Interviewer: The target is a Pseudoalteromonas antitoxin Xre/MbcA/ParS-like toxin-binding domain-containing protein.

Target sequence: MSQEQDAWEKFLSLCQKGFISCTFSDELTEVCGGDANVASVVYYHNKDNALKWMRSKVPALKDKTPAFCARSDMPLLKTVLMSFPC

Starting antibody Fv, each chain numbered sequentially: VH: EVQLVESGGGLIQPGGSLRLSCVVSGFTVSESPISWIRQAPGKGLEWVSVILLLDITLYADSVKGRFTISRDSSQNTLYLQMNSLRAEDTAVYYCARRFFLTTAWGQGTLVTVSS VL: DIQMTQSPSPLSASVGDRVTITCQASQDVNDHLNWYQQKPGKAPKLLIHDATSLQAGVPSRFSGSGSGTDFTFTISSLQPEDIATYYCQQDTLQGSTFGGGTKVEIK

Computed backbone of the complex, before any changes:
Amino acid sequence: MSQEQDAWEKFLSLCQKGFISCTFSDELTEVCGGDANVASVVYYHNKDNALKWMRSKVPALKDKTPAFCARSDMPLLKTVLMSFPC
Amino acid sequence: EVQLVESGGGLIQPGGSLRLSCVVSGFTVSESPISWIRQAPGKGLEWVSVILLLDITLYADSVKGRFTISRDSSQNTLYLQMNSLRAEDTAVYYCARRFFLTTAWGQGTLVTVSS
Amino acid sequence: DIQMTQSPSPLSASVGDRVTITCQASQDVNDHLNWYQQKPGKAPKLLIHDATSLQAGVPSRFSGSGSGTDFTFTISSLQPEDIATYYCQQDTLQGSTFGGGTKVEIK
Repeated sequence: MSQEQDAWEKFLSLCQKGFISCTFSDELTEVCGGDANVASVVYYHNKDNALKWMRSKVPALKDKTPAFCARSDMPLLKTVLMSFPC
Repeated sequence: EVQLVESGGGLIQPGGSLRLSCVVSGFTVSESPISWIRQAPGKGLEWVSVILLLDITLYADSVKGRFTISRDSSQNTLYLQMNSLRAEDTAVYYCARRFFLTTAWGQGTLVTVSS
Repeated sequence: DIQMTQSPSPLSASVGDRVTITCQASQDVNDHLNWYQQKPGKAPKLLIHDATSLQAGVPSRFSGSGSGTDFTFTISSLQPEDIATYYCQQDTLQGSTFGGGTKVEIK
């Protein structure tokens, strides 16, 4: 397991703890392609704006929406989410 | 141990170009986001640019179109190509890594843009 | 770019005083607001991340509060070693911006 993968798993654990307080966690998980781990990271970054962010064009995602990437390019979405905070 | 060492600063005339280098050790330059942050003498910190994973880049509005961040994994080096330099670009330029909760900063390299 | 407006600048206080620094973002940054300390001739040091969370090894006299656009950094009892310039920084998914800085001096 690379140092980068280990760091991702530690960060994900932190995000999962915060995700417990998300009142719309099922809806966010569905928009994230059923991936609750990705949903927890999206929630860490965006909090109550998470669903709005999933629908917004994002320059780091080549001006695609995160919801589109969750369906068609999950590796790109994960890469962008893993790049922050920076 | 993570280390970052900047170089390439110097005196340049307005309109000129300069390339800064940041040699990193303790991690691979392509596996972490790395930023350029600058500080004009006696002034505050100003974020300049970041290169993310998969070479995705972001820039401050003040440098867009003039500065290009890049990296070379074979040299484990981050670069900042600065074109169309202005007097207000005069600063100490730091490369900095923030990897989740850890931070590391270089010592900085001075760029002076003056006639 | 998201602007970060920081006040006061500068600030003079006595040892033992409560010091308060504020930072206002031009857009909602949620809790993605950090506080850095920079002493002369040194690189900045991260003290507080995610608005309220202290970095390991940072004394408990330092604290942060706020969310959205309005943030506060507090030193509960100023010590001589706390002479430095303090910066807020937003680090959202759009990039980063620093505040203008607050130089804290002992009077």

Designer: Every structure and binding outcome here is a computed prediction, not a measurement.

Interviewer: The first trial changes VH phenylalanine 100 to histidine and VL leucine 93 to phenylalanine. Does that weaken or strengthen the association?

Designer: It is predicted to strengthen it, so both carry forward. In CDR-L3, Phe93 keeps leucine's contacts with target His45, Trp53 and Phe84 and also reaches Val80 and Leu81, plausibly filling a hydrophobic patch better. In CDR-H3, His100 leaves target Ala7, stays against Phe11 and forms a backbone-to-backbone hydrogen bond with Pro85. Neither substitution can take sole credit.

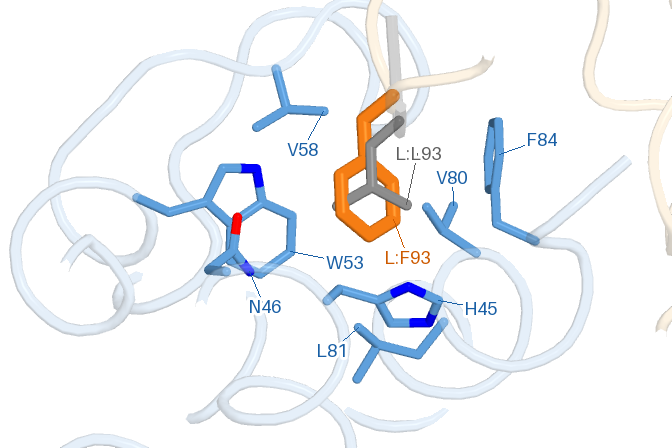
VL leucine 93 to phenylalanine, with the old side chain gray, the new one orange and target residues, including His45, Trp53 and Phe84, blue. Only one of the repeated predictions is pictured each time, with dashes for its possible hydrogen bonds; the description keeps to bonds found in a majority of the models.

Interviewer: Following VH leucine 52 to serine and VH phenylalanine 99 to leucine, how does the binder compare with the running best?

Designer: It is predicted to bind far worse, with no reliable placement on the target. Leu52 in CDR-H2 rests against target Ser83 and Phe84, and Phe99 in CDR-H3 against Glu4 and Ser83. Shrinking both may remove too much packing surface.

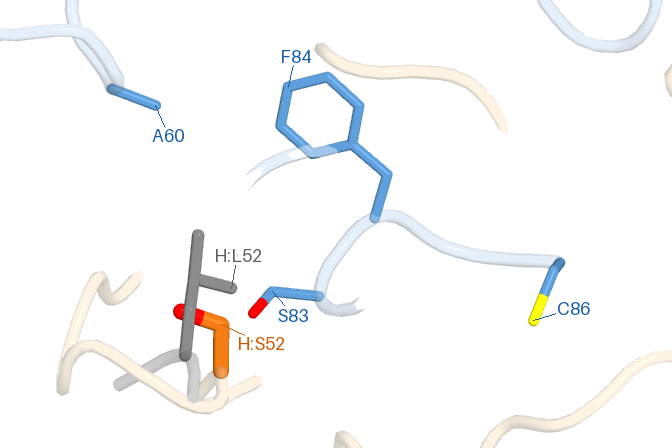
VH leucine 52 to serine, with target Ser83, Phe84 and Cys86.

Interviewer: Is VH arginine 98 to lysine, with VL phenylalanine 93 to leucine, worth pursuing?

Designer: No, the modelled binding is worse. Arg98 in CDR-H3 lies against target Pro85 and Cys86, whereas lysine keeps the charge but touches only Cys86. Leu93 gives up target Val80 and Leu81. Either loss could be responsible.

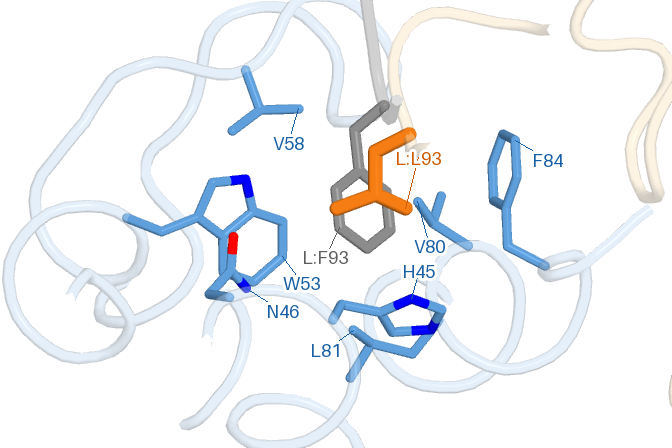
VL phenylalanine 93 to leucine, with target Trp53, Val80, Leu81 and Phe84.

Interviewer: If we swap in VH phenylalanine 99 to leucine and VL phenylalanine 93 to leucine, does the binder hold on differently?

Designer: Yes, it is expected to hold less well. Leu99 loses target Ser83 and only grazes Glu4, while Leu93 retains just His45 and Phe84. Hydrogen bonds from VH His100 to target Pro85 and VL Asp28 to target Asn49 also go. Leucine stays hydrophobic but seems unable to cover the same ground.

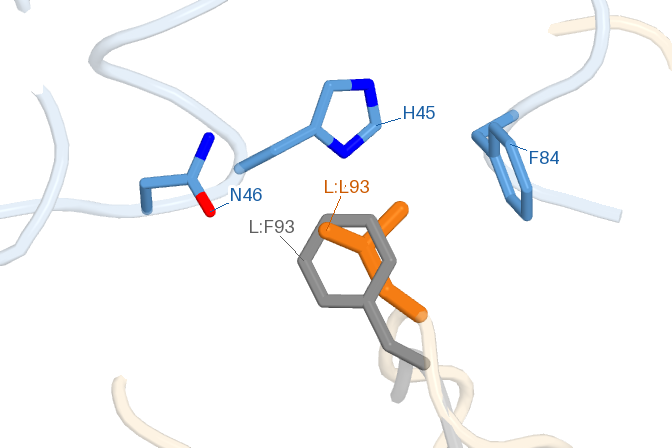
VL phenylalanine 93 to leucine, the old binder overlaid on the new pose, with target His45, Asn46 and Phe84.

Interviewer: How would you rate VH histidine 100 to methionine for affinity?

Designer: Negative, by the prediction. Histidine sits against target Phe11 and bonds to Pro85 through its backbone. With methionine the pose is uncertain, so the explanation is tentative: a flexible side chain may anchor the loop less well than a ring.

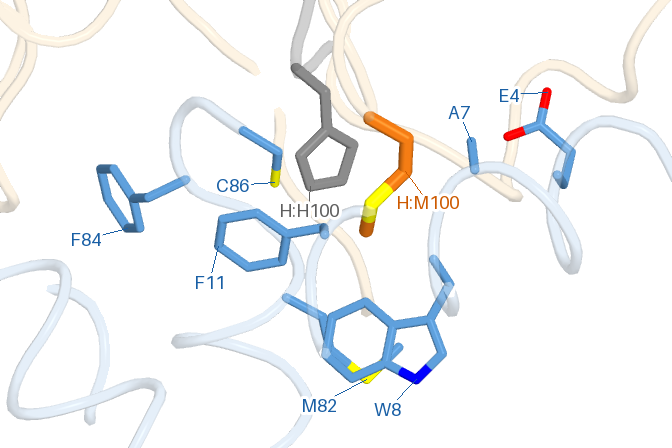
VH histidine 100 to methionine, with target Phe11, Met82 and Phe84.

Interviewer: What are VH leucine 52 to alanine and VL asparagine 30 to arginine likely to do?

Designer: Greatly diminish predicted binding, leaving no trustworthy pose. Asn30 in CDR-L1 touches target Asn46 and hydrogen-bonds to Asn49 and the His45 backbone, a close fit that long arginine may not reproduce. Alanine also removes most of the Leu52 side chain that meets target Ser83 and Phe84. Both small replacements at VH 52 fare badly, though neither comes alone.

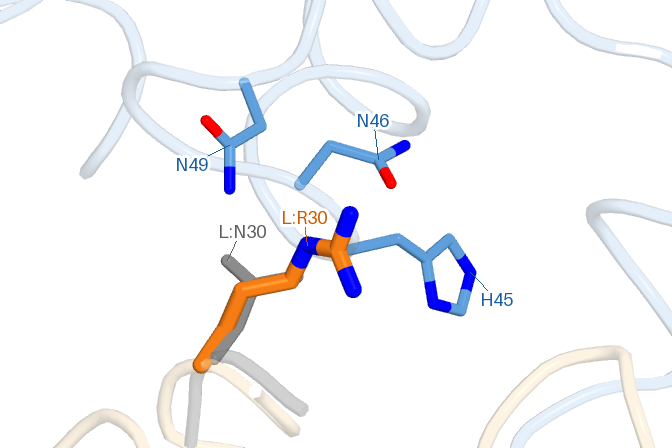
VL asparagine 30 to arginine, with target His45, Asn46 and Asn49.

Interviewer: Do VH phenylalanine 99 to leucine and VL aspartate 50 to glycine weaken or strengthen the association?

Designer: They weaken it sharply in the prediction, and the complex cannot be placed with confidence. Asp50 in CDR-L2 hydrogen-bonds to target Tyr44, which glycine has no side chain to do. That may compound the loss of the Phe99 ring beside target Glu4 and Ser83.

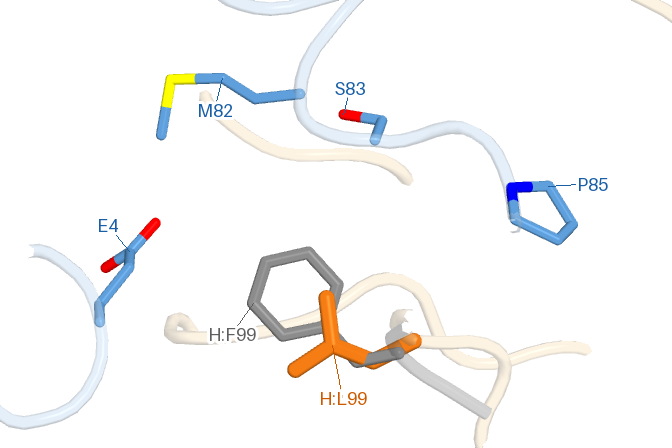
VH phenylalanine 99 to leucine, with target Glu4, Met82 and Ser83.

Interviewer: After VH glutamate 31 to serine and VL aspartate 31 to glutamate, how does the binder compare?

Designer: It is computed to bind better, and becomes the running best. In CDR-H1, both glutamate and serine only brush target Glu4, but serine removes a negative charge near another, which may help. In CDR-L1, Glu31 loses aspartate's salt bridge to target Lys47, so that bridge appears dispensable. The contacts alone don't explain the gain.

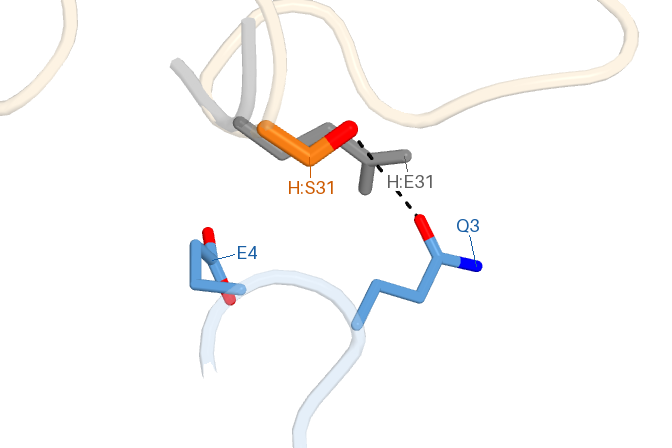
VH glutamate 31 to serine, with target Gln3 and Glu4.

Interviewer: Is VH arginine 98 to valine worth pursuing?

Designer: No, predicted binding is far worse. Valine makes no lasting target contact where arginine reaches Pro85 and Cys86. Other contacts go too: VH Pro33 with target Cys86, VH Phe99 with Ser83, and a hydrogen bond from VH His100 to the Met82 backbone. Arginine's long side chain apparently helps seat the target's whole C-terminal stretch.

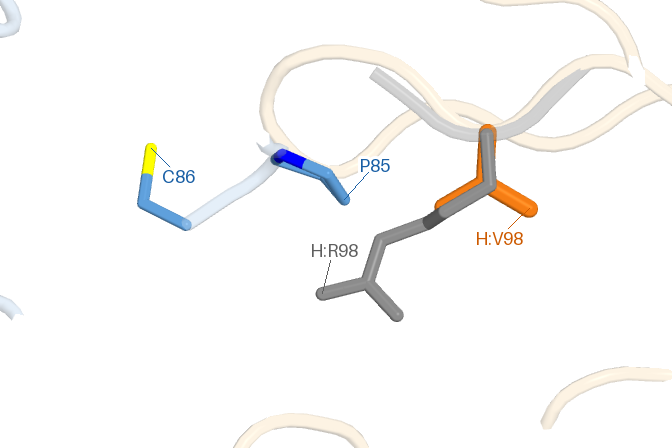
VH arginine 98 to valine, with target Pro85 and Cys86.

Interviewer: With VH histidine 100 to valine, does the binder hold on differently?

Designer: Yes, its modelled hold is much weaker. Valine touches target Ala7 and Phe11 but loses the packing against Pro85 and the hydrogen bonds to the Met82 and Pro85 backbones. New contacts from VH Ser31 and Phe99 to target Glu4 don't compensate. Together with methionine, this suggests that hydrophobicity is not enough here and that a ring able to hydrogen-bond fits better.

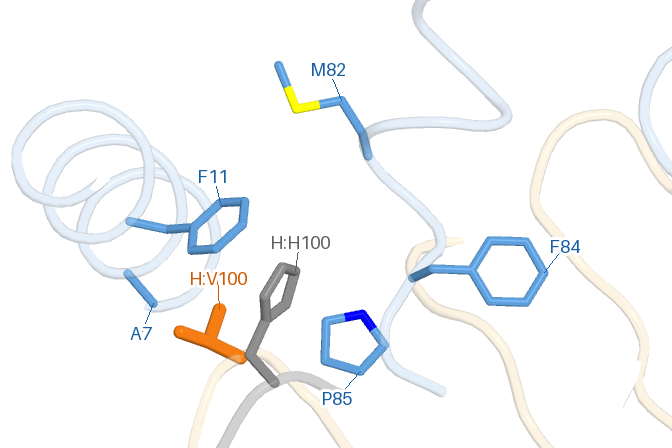
VH histidine 100 to valine, with target Phe11, Met82 and Pro85.

Interviewer: How do you rate VH leucine 101 to phenylalanine?

Designer: Positive for predicted affinity, and it carries forward. Leucine at this CDR-H3 position has no consistent contact, while phenylalanine reaches Phe11 and Leu14 on a target helix. The larger ring probably buries hydrophobic surface that leucine leaves uncovered.

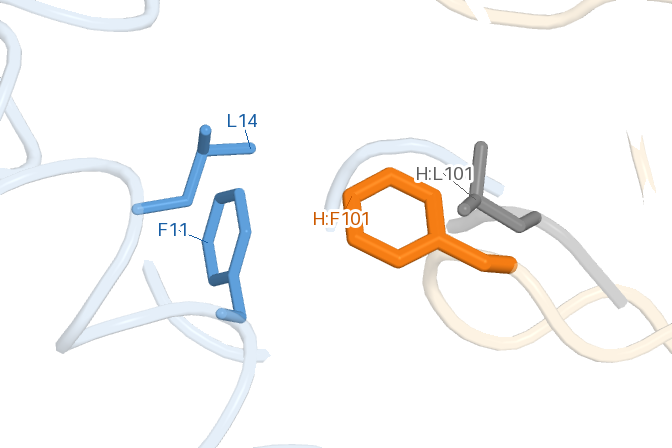
VH leucine 101 to phenylalanine, with target Phe11 and Leu14.

Interviewer: What are VH phenylalanine 99 to tyrosine and VL phenylalanine 93 to tryptophan likely to do?

Designer: Diminish binding, the prediction says. Phe99 now rests against target Met82, whereas tyrosine hydrogen-bonds to that residue's backbone and touches Ser83. Trp93 keeps phenylalanine's packing and adds a hydrogen bond to target Asn46. These contacts don't account for the decline, though crowding or the cost of burying polar groups might.

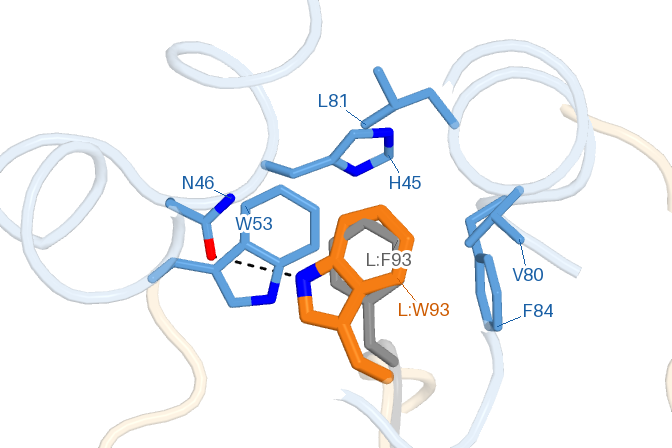
VL phenylalanine 93 to tryptophan, with target His45, Asn46, Trp53 and Phe84.

Interviewer: Do VH leucine 54 to glycine and VL valine 29 to isoleucine weaken or strengthen the association?

Designer: They are predicted to strengthen it, and both stay. Gly54 in CDR-H2 gives up most of leucine's contact with target Thr79, but neighbouring VH Leu53 gains packing and a backbone hydrogen bond with Ser83. Glycine may let the loop settle closer. Neither residue at position 29 in CDR-L1 steadily touches the target, so any contribution there is probably indirect.

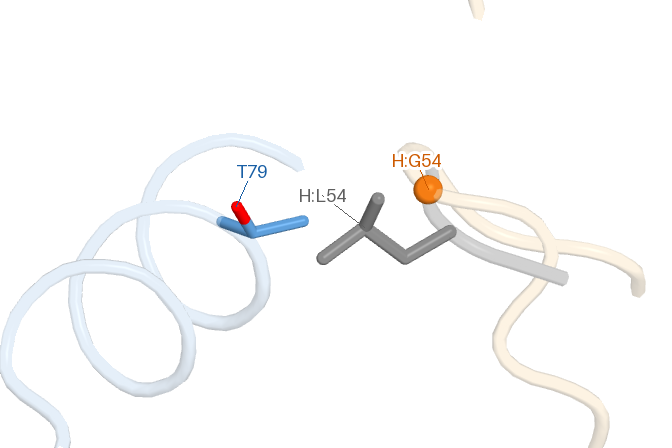
VH leucine 54 to glycine, with target Thr79.

Interviewer: Following VL histidine 32 to asparagine, how does the binder compare?

Designer: Its computed binding is better, making it the running best. In CDR-L1, asparagine keeps the hydrogen bond to the target His45 backbone while shedding histidine's packing there. VL Asp50 gains packing against target Tyr44, and VH Ser31 a hydrogen bond to Glu4. The smaller polar side chain may allow a better fit overall.

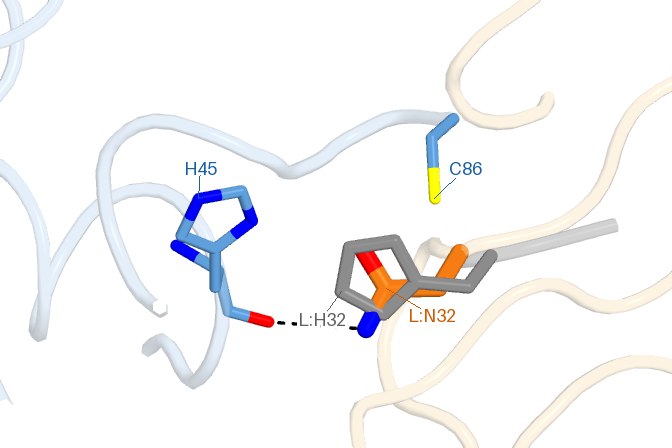
VL histidine 32 to asparagine, with target His45 and Cys86.

Interviewer: Is VH leucine 53 to threonine worth pursuing?

Designer: No, it is predicted to bind worse. Threonine still hydrogen-bonds to target Ser83 but loses leucine's packing against Met82 and Ser83. A new backbone bond between VL Phe93 and target Ala60 doesn't make up for it, suggesting this CDR-H2 position benefits from nonpolar bulk.

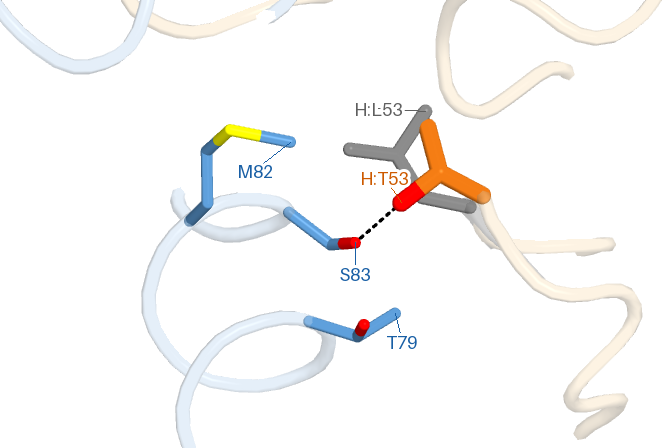
VH leucine 53 to threonine, with target Thr79, Met82 and Ser83.

Interviewer: Which design is best overall?

Designer: The one completed by VL histidine 32 to asparagine, predicted to bind far better than the start, with a confidently modelled interface. It carries VH Ser31, Gly54, His100 and Phe101, and VL Ile29, Glu31, Asn32 and Phe93.

Final sequences: VH: EVQLVESGGGLIQPGGSLRLSCVVSGFTVSSSPISWIRQAPGKGLEWVSVILLGDITLYADSVKGRFTISRDSSQNTLYLQMNSLRAEDTAVYYCARRFHFTTAWGQGTLVTVSS VL: DIQMTQSPSPLSASVGDRVTITCQASQDINENLNWYQQKPGKAPKLLIHDATSLQAGVPSRFSGSGSGTDFTFTISSLQPEDIATYYCQQDTFQGSTFGGGTKVEIK

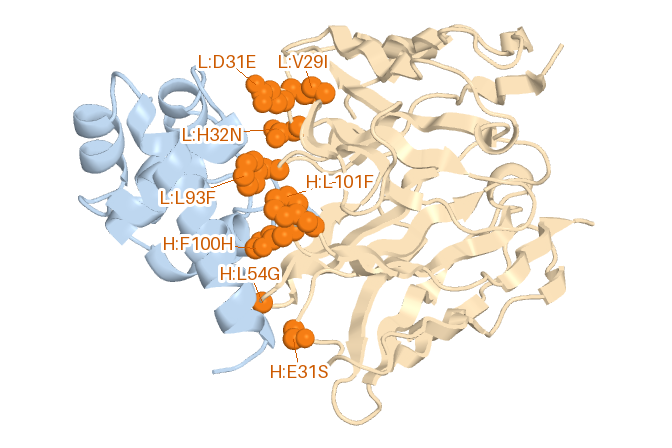
The final complex, with the target pale blue, the binder pale orange and side chains that differ from the start as orange spheres.

Interviewer: What does this target want from a binder?

Designer: The predictions favor a close grip on its C-terminal stretch, Met82 to Cys86: leucines at VH 52 and 53 for packing, a long arginine at VH 98, and histidine at VH 100 to hydrogen-bond with the target backbone. They favor phenylalanine at VH 101 against target Phe11 and Leu14, and at VL 93 against the patch around Trp53 and Phe84. Along target Tyr44 to Asn49, they favor compact polar partners: VL Asn30, Asn32 and Asp50.

The clearest things to avoid are valine at VH 98, valine or methionine at VH 100, and threonine at VH 53. Paired substitutions also caution against shrinking VH 52 or VL 50, lengthening VL 30, or replacing the phenylalanines at VH 99 and VL 93, even with residues that add hydrogen bonds.